Tuning a minibinder against a cupin protein

A methionine in one of the target's loops stands out at this site: two binder helices meet it, and a binder loop pairs with its backbone. The target is a cupin domain-containing protein from Hyphomicrobiales, and the binder is an 81-residue minibinder. All structures and binding changes here are computed predictions, not measurements.

Target sequence: MQSTVKEISRTSTTFSYQPIRLPDQALEIVASLYTIAPGTELPLHRHPFPRFGYVLKGELTIYNEDTGQVVHLREGQFGVEAIEQRHRGKSTGSGPLTLLVIDQVPPGMHNVDMLETSG

Starting binder: MEGYEELSPRLRREFRRLLRELGGRELSAEEAERHFQAFMRRARGRGIAEASTDRGMAVYALFYQAARDPAFRRELRRAIR

Here is the predicted structure of the unmutated complex.
Amino acid sequence: MQSTVKEISRTSTTFSYQPIRLPDQALEIVASLYTIAPGTELPLHRHPFPRFGYVLKGELTIYNEDTGQVVHLREGQFGVEAIEQRHRGKSTGSGPLTLLVIDQVPPGMHNVDMLETSG
Amino acid sequence: MEGYEELSPRLRREFRRLLRELGGRELSAEEAERHFQAFMRRARGRGIAEASTDRGMAVYALFYQAARDPAFRRELRRAIR
């Protein structure tokens, strides 16, 4: 083994190529760990603010229902989720998905807006 | 059970109601989604606004596993008794 420092991402846009802009004010930083069984598809939602995501284990597939984009993330990959675009995430690996997400929001706000599906 | 204990008291109560309505068989992904959407509508109707936030995502993650895995569902029912 050897000590290293590696840059794993450098981006100025979300997955759907929107500019990354955080609110110009004091923020709360909320770090959450998702552990999601394989094959699980999370319900339709959107993020009012940027969400940073990092796959610690497993595989994540994101289906953007506003643009039609599909994003695949594997262990060790980082990205910024789309802002205000409707999407679903799915644990698409053979084992559990462990996903670190980091939200930067005005104090007291949530960065997930759960949406109803037509039914 | 860790996922359940992180839910608010109001969400735990609604989750227990939802869990009691499931039988013993494995549900399909489509059935699980329909049950979750009904849960969301009931929670909103009862003024549980947090169900529409990331707290609802936490409920979904736990519920989906219980709906798709009857053995896990039985263990969860015992743990939250």
């Amino acid at each position: 083994m050897q000590s290293t420092v590696k840059e794993i991402s450098r981006t100025s846009t979300t997955f759907s190529y929107q500019p990354i802009r955080l609110p110009d004010q004091a923020l709360e930083i909320v770090a959450s760990l998702y552990t999601i069984a394989p094959g699980t598809e999370l319900p339709l939602h959107r993020h009012p603010f940027p969400r940073f995501g990092y796959v610690l284990k497993g595989e994540l597939t994101i289906y953007n229902e506003d643009t039609g984009q599909v994003v695949h993330l594997r262990e060790g990959q980082f990205g910024v989720e789309a802002i205000e675009q409707r999407h679903r995430g799915k644990s698409t690996g053979s084992g559990p998905l462990t996903l670190l997400v980091i939200d930067q929001v005005p104090p007291g706000m949530h960065n997930v807006d759960m949406l109803e599906t037509s039914g | 059970m860790e996922g359940y204990e992180e839910l608010s008291p109001r969400l735990r109560r609604e989750f227990r109601r939802l869990l009691r309505e499931l039988g013993g068989r494995e549900l399909s992904a489509e059935e699980a989604e329909r049950h979750f959407q009904a849960f969301m509508r009931r929670a909103r109707g009862r003024g549980i606004a947090e169900a529409s936030t990331d707290r609802g995502m936490a409920v979904y993650a736990l519920f989906y596993q219980a709906a798709r895995d009857p053995a896990f569902r039985r263990e969860l029912r015992r743990a939250i008794r």

That methionine is target M114. It meets F36 and M40 of binder helix 2, S52 of the following loop, and M57 of helix 3. Every mutation below is in the binder, and each round builds on and is compared with the running best, initially the starting design.

Round 1. Are F36Y, D54E and M57R expected to increase the binder's affinity for the target?

Prediction: No; a large decrease is expected. Binder M57 normally nestles among target Y34, L42, P43, H45 and M114, while F36 rests on target P43 and M114 and D54 hydrogen-bonds to target H110. The variant cannot be placed reliably. A charge in M57's largely nonpolar niche is a plausible cause, though the mutations are not separated. The start remains the running best.

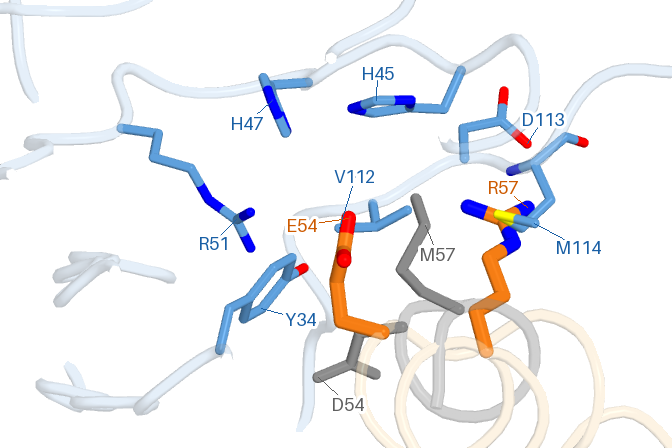
M57R and D54E laid onto the earlier pose, with old side chains gray, new ones orange, and target residues including Y34, H45 and M114 blue. Only one of the repeated predictions is pictured each time, with dashes for its possible hydrogen bonds; the text goes by what most predictions agree on, which may be fewer bonds.

Round 2. Do Q37T, Y60E and Y64L weaken predicted binding?

Prediction: Yes, greatly, so they are dropped. In helix 3, Y60 lies against target L42 and P43 and hydrogen-bonds to the E41 backbone, and Y64 covers target T40. Binder Q37 only grazes target L115 to T117. No dependable pose emerges, perhaps because glutamate removes an aromatic surface and brings negative charge near target E41.

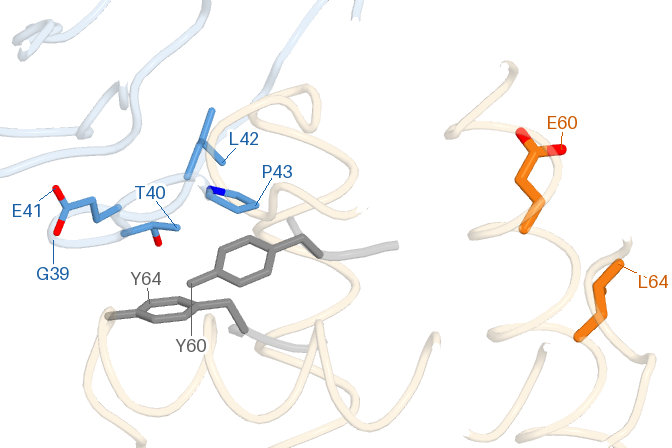
Y60E and Y64L laid onto the earlier pose, beside target T40 to P43.

Round 3. Would you call the M40L, G45R variant a gain or a loss for modelled binding?

Prediction: Seemingly a gain, and it becomes the running best. In helix 2, L40 keeps methionine's contact with target M114 and adds E116. Binder Q37 gains a hydrogen bond to the target L115 backbone, and binder R41 now meets target E116. Position 45 has no steady contact before or after, so leucine may seat the helix better, although replacing glycine could also stabilize it.

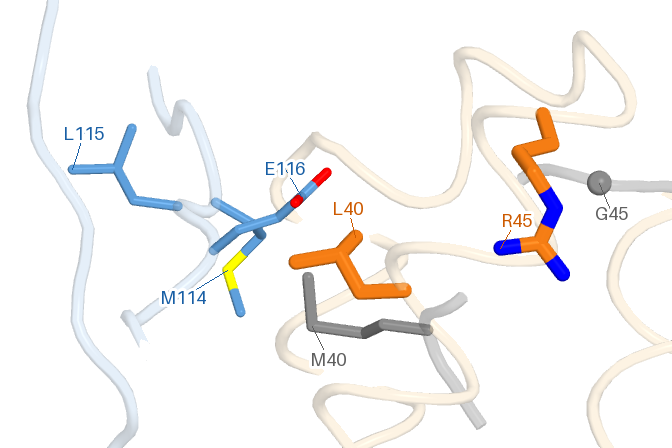
M40L and G45R, with target M114, L115 and E116.

Round 4. Is predicted binding better after L40Y and S52L, or not?

Prediction: Not better. It is far worse, and neither is kept. Binder Y40 still touches target M114 and E116 and adds a hydrogen bond to the M114 backbone. However, loop residue L52 loses serine's backbone pairing with M114, and binder Q37 and R44 lose bonds to the target backbone. The added bulk may disturb the fit along this target loop.

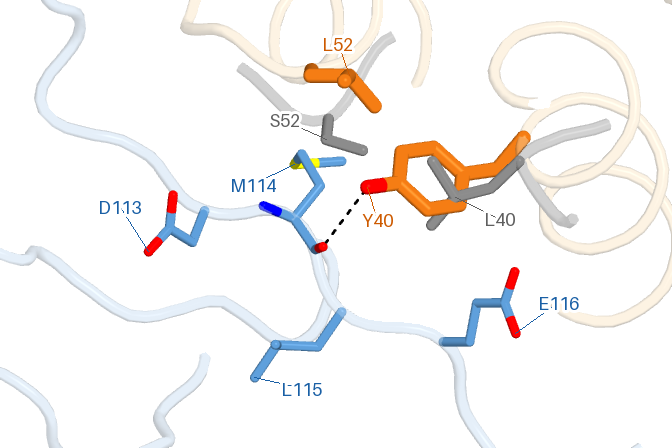
L40Y and S52L beside target D113 to E116.

Round 5. Are Q37E, T53I and M57D expected to raise affinity?

Prediction: No; a steep fall is expected, and the running best stands. Before the change, binder Q37 bonds to the backbone of target L115 and T117, T53 touches target H110, and M57 fills its niche. The new pose is uncertain. Aspartate at 57, like arginine earlier, probably suits those nonpolar neighbours poorly, but the other mutations may also hurt.

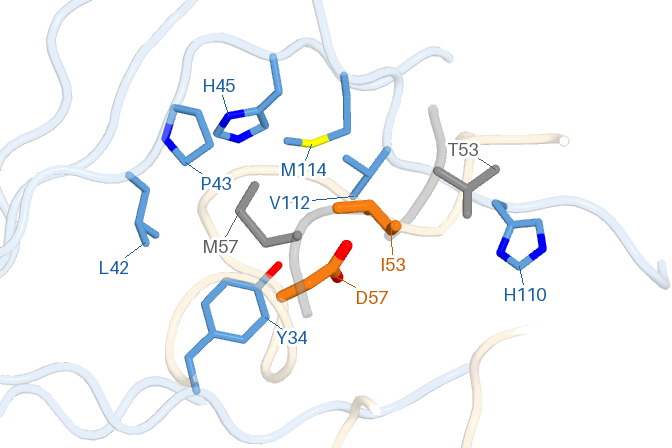
M57D and T53I laid onto the earlier pose, near target L42, P43, H110 and M114.

Round 6. Do T53S and Y64Q weaken modelled binding?

Prediction: Yes, they do, so both are discarded. In the binder loop, serine preserves threonine's contact with target H110. Binder Q64, however, gives up the ring's contact with target T40 and merely brushes E41, while binder F36 parts from target P43 and L40 from target M114. The missing ring is the likelier cause.

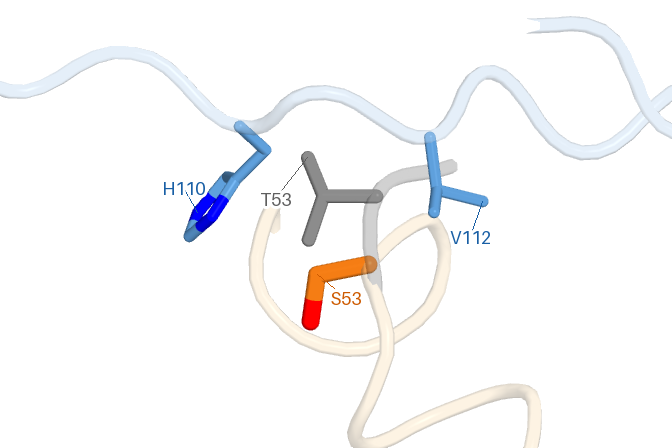
T53S beside target H110 and V112.

Round 7. In your view, is the E33M, S52R variant a predicted gain or loss for binding?

Prediction: Seemingly a gain, and both mutations carry forward. Position 33 in helix 2 trades a salt bridge with target R88 for nonpolar contact with P43. Binder R52 retains the backbone pairing with target M114 and adds a salt bridge to D113, despite approaching the target's positive R46. Either new interaction could account for the gain.

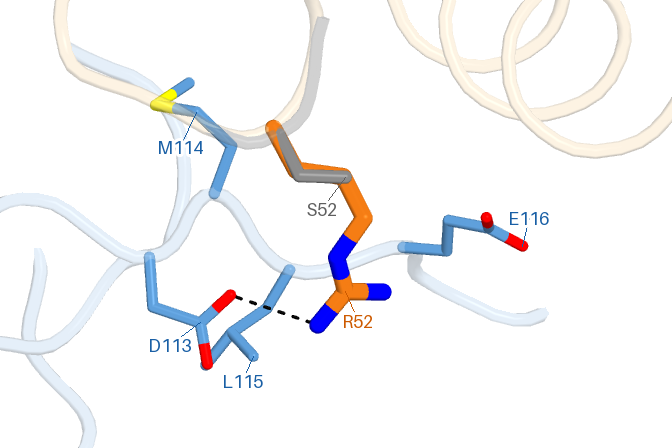
S52R beside target D113 to E116.

Round 8. Is computed binding better after F36Y and R55E, or not?

Prediction: Not better; about unchanged, so the running best stays. Binder Y36 sits on target P43 and M114 as phenylalanine does, and E55 in helix 3 loses arginine's contact with target H110. Both changes look tolerable, which suggests that F36Y is not the main problem in round 1.

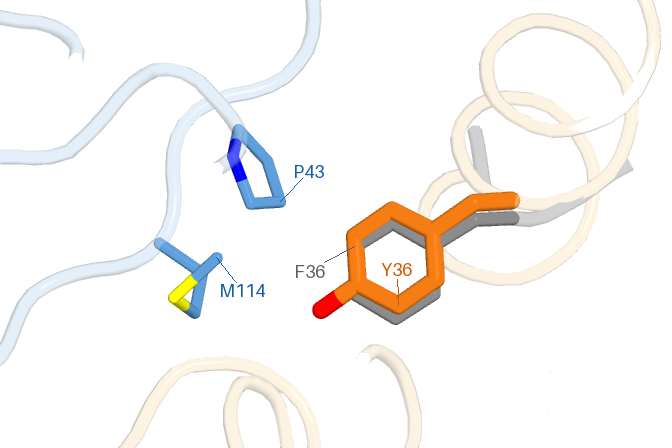
F36Y beside target P43 and M114.

Round 9. Should we expect Q37F, R55Q and Y64S to increase affinity?

Prediction: No; a decrease is expected, and none is kept. Binder F37 lies along target E116 to S118 but lacks glutamine's hydrogen bonds to T117. Binder Q55 lets go of target H110, and the small S64 hardly reaches target T40. Since position 55 appears tolerant, the losses at 37 and 64 probably matter more.

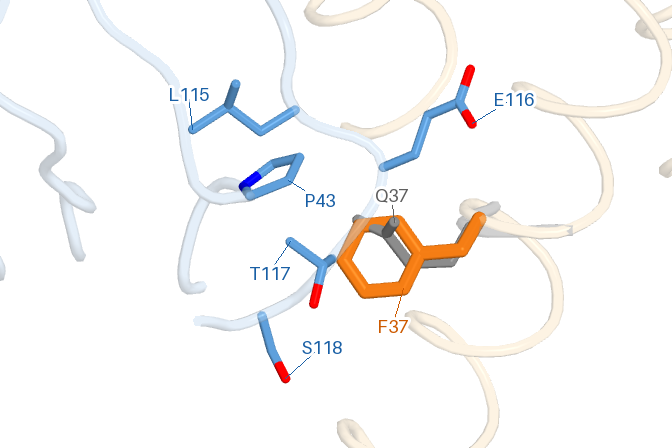
Q37F beside target E116, T117 and S118.

Round 10. Do R41Y, R44N and R52F weaken predicted binding?

Prediction: Yes, they do, and the running best holds. In helix 2, Y41 loses arginine's bond to the target T117 backbone, and N44 replaces a salt bridge to target E116 with a hydrogen bond. Binder F52 keeps the backbone pairing but forfeits the salt bridge to target D113. Removing positive charge opposite this acidic stretch may be the cost.

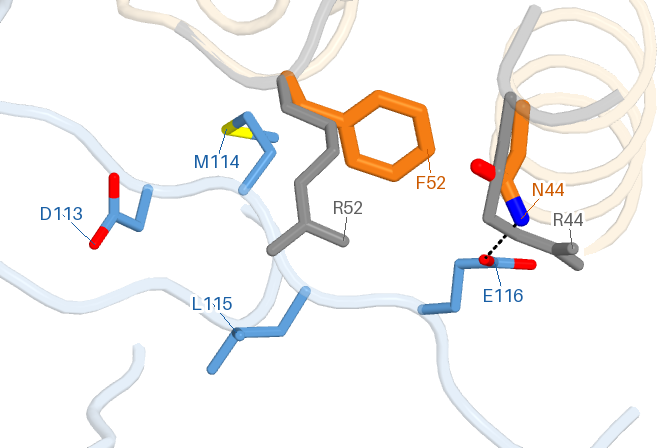
R52F and R44N beside target D113 to E116.

Round 11. Would you judge L40A, D54T and M57R a gain or a loss for modelled binding?

Prediction: Seemingly a large loss, so they are set aside. Binder L40 and M57 ordinarily both touch target M114, and D54 bonds to target H110. The variant has no trustworthy pose to inspect. Alanine offers less packing surface, and a charge at 57 is again a suspect, though it is not tested alone.

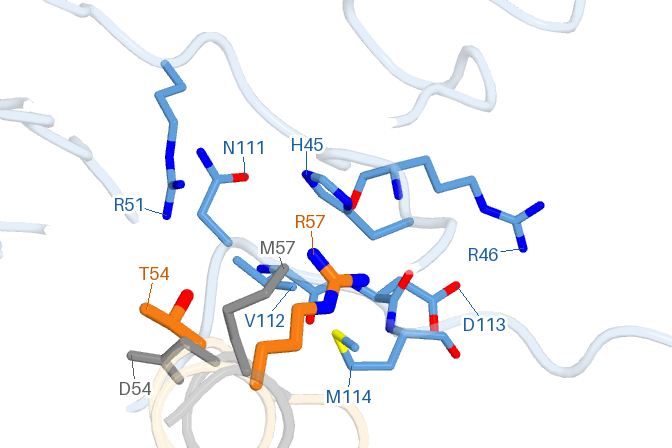
M57R and D54T laid onto the earlier pose, near target H45, V112 and M114.

Round 12. Is predicted binding better after R44H and R52Q, or not?

Prediction: It is worse, and neither carries forward. Both new residues hydrogen-bond to target E116, and binder Q52 keeps the backbone pairing, but the salt bridges to target E116 and D113 disappear. As in round 10, hydrogen bonds seem an incomplete substitute for complementary charge.

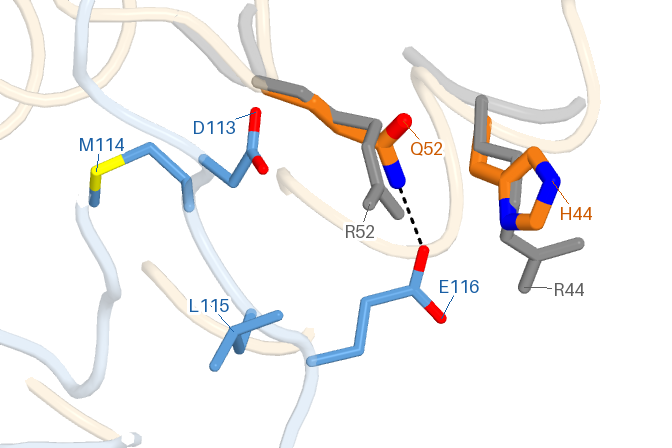
R52Q and R44H beside target D113 to E116.

Round 13. Are R52S, Y60F and A61I expected to increase affinity?

Prediction: Yes, an increase is expected, making this the running best. In helix 3, I61 reaches target Y34, I36 and L42, where alanine makes no lasting contact. Binder F60 loses tyrosine's hydrogen bond but lies against target E41, L42 and P43. Binder S52 gives up the salt bridge to target D113 while keeping the backbone pairing. The added nonpolar packing plausibly outweighs these losses. The result also hints that losing binder R44 matters in rounds 10 and 12.

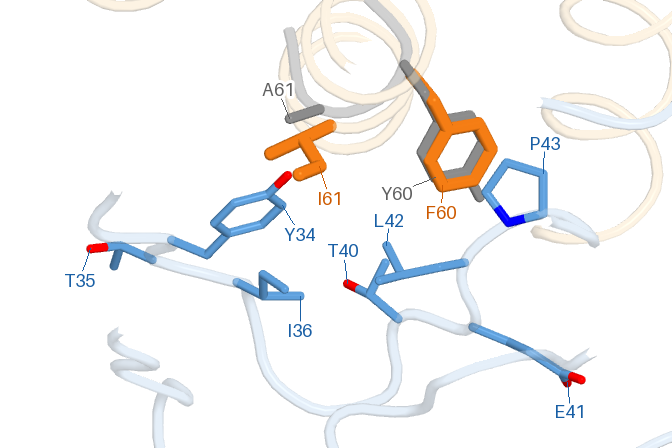
Y60F and A61I beside target Y34, I36, E41, L42 and P43.

Round 14. Do Q37E and T53I weaken computed binding?

Prediction: Yes, severely, so both are dropped. Binder Q37 normally hydrogen-bonds to the backbone and side chain of target T117, and T53 touches target H110. The variant's placement is unreliable. One possible reason is that glutamate lacks glutamine's hydrogen-bond donor and brings a like charge near target E116.

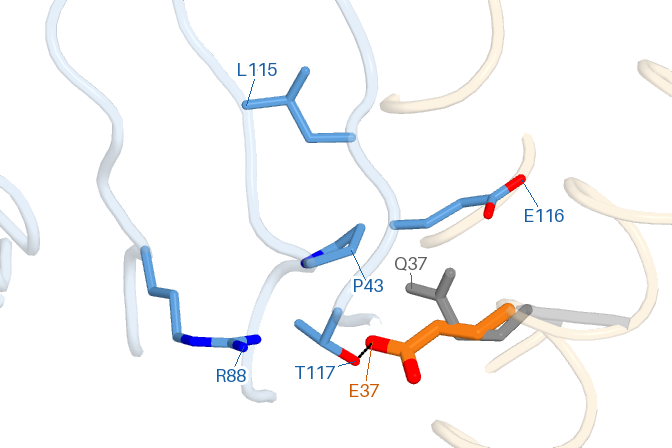
Q37E with target L115, E116 and T117.

Round 15. Is the T53I, F60W variant a predicted gain or loss for binding, would you say?

Prediction: Seemingly a loss, leaving the running best in place. Binder I53 still touches target H110, and W60 keeps phenylalanine's contacts while bonding to the target E41 backbone. These contacts do not explain the loss, but hydrogen bonds vanish elsewhere, from binder Q37 and R41 to target T117 and from D54 to target H110. With T53I in both rounds, round 14's larger fall points toward Q37E.

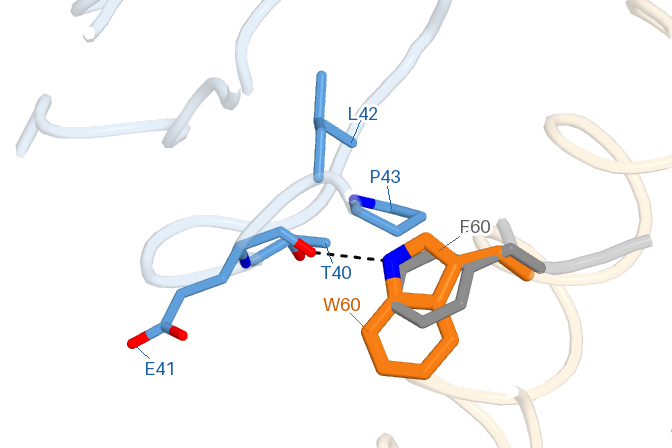
F60W beside target T40 to P43.

Round 16. Is modelled binding better after Q37H, R41H and G56Q, or not?

Prediction: It is far worse, and none is kept. Both helix 2 histidines only skim the target, losing the hydrogen bonds to its T117. In helix 3, Q56 grazes target M114 as glycine does, yet binder S52 loses its backbone pairing with that residue. The hold on this target loop appears to loosen in several places.

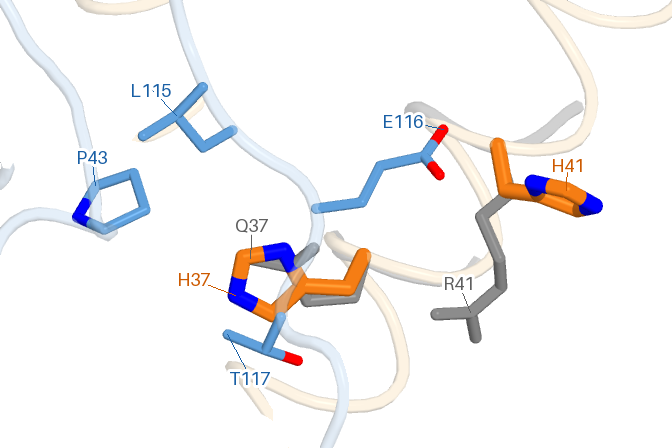
Q37H and R41H beside target L115, E116 and T117.

The best design overall comes from round 13. It carries E33M, M40L, G45R, Y60F and A61I, has a confidently modelled interface, and is predicted to bind far better than the start.

Final binder: MEGYEELSPRLRREFRRLLRELGGRELSAEEAMRHFQAFLRRARRRGIAEASTDRGMAVFILFYQAARDPAFRRELRRAIR

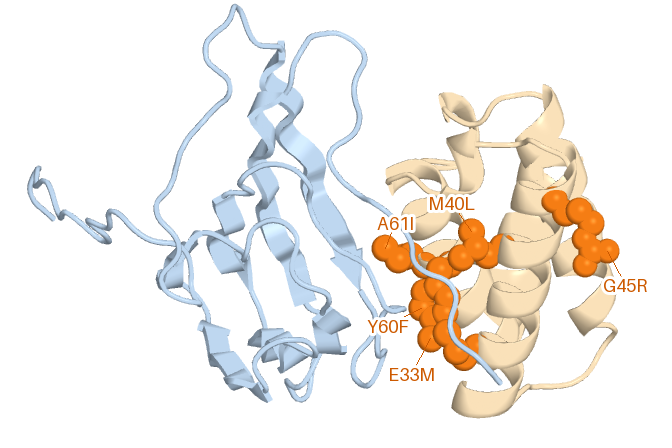
The final complex, with the target pale blue, the binder pale orange, and side chains that differ from the start as orange spheres.

The predictions favor a nonpolar centre on the binder: M33, an aromatic ring at 36, L40 and M57 around target P43 and M114, then F60 and I61 over target L42 and its neighbours, and Y64 on target T40. Around it they favor polar partners, with binder Q37 and R41 bonding to target T117, R44 pairing with target E116, and D54 bonding to target H110. Binder position 52 should keep its backbone bond to target M114, as serine and arginine both do.

The predictions disfavor variants with a charge at binder position 57, a replacement for Q37 or R44, no ring at 64, or extra bulk such as Y40 or W60. Because these mutations all come in combinations, each individual preference remains an inference.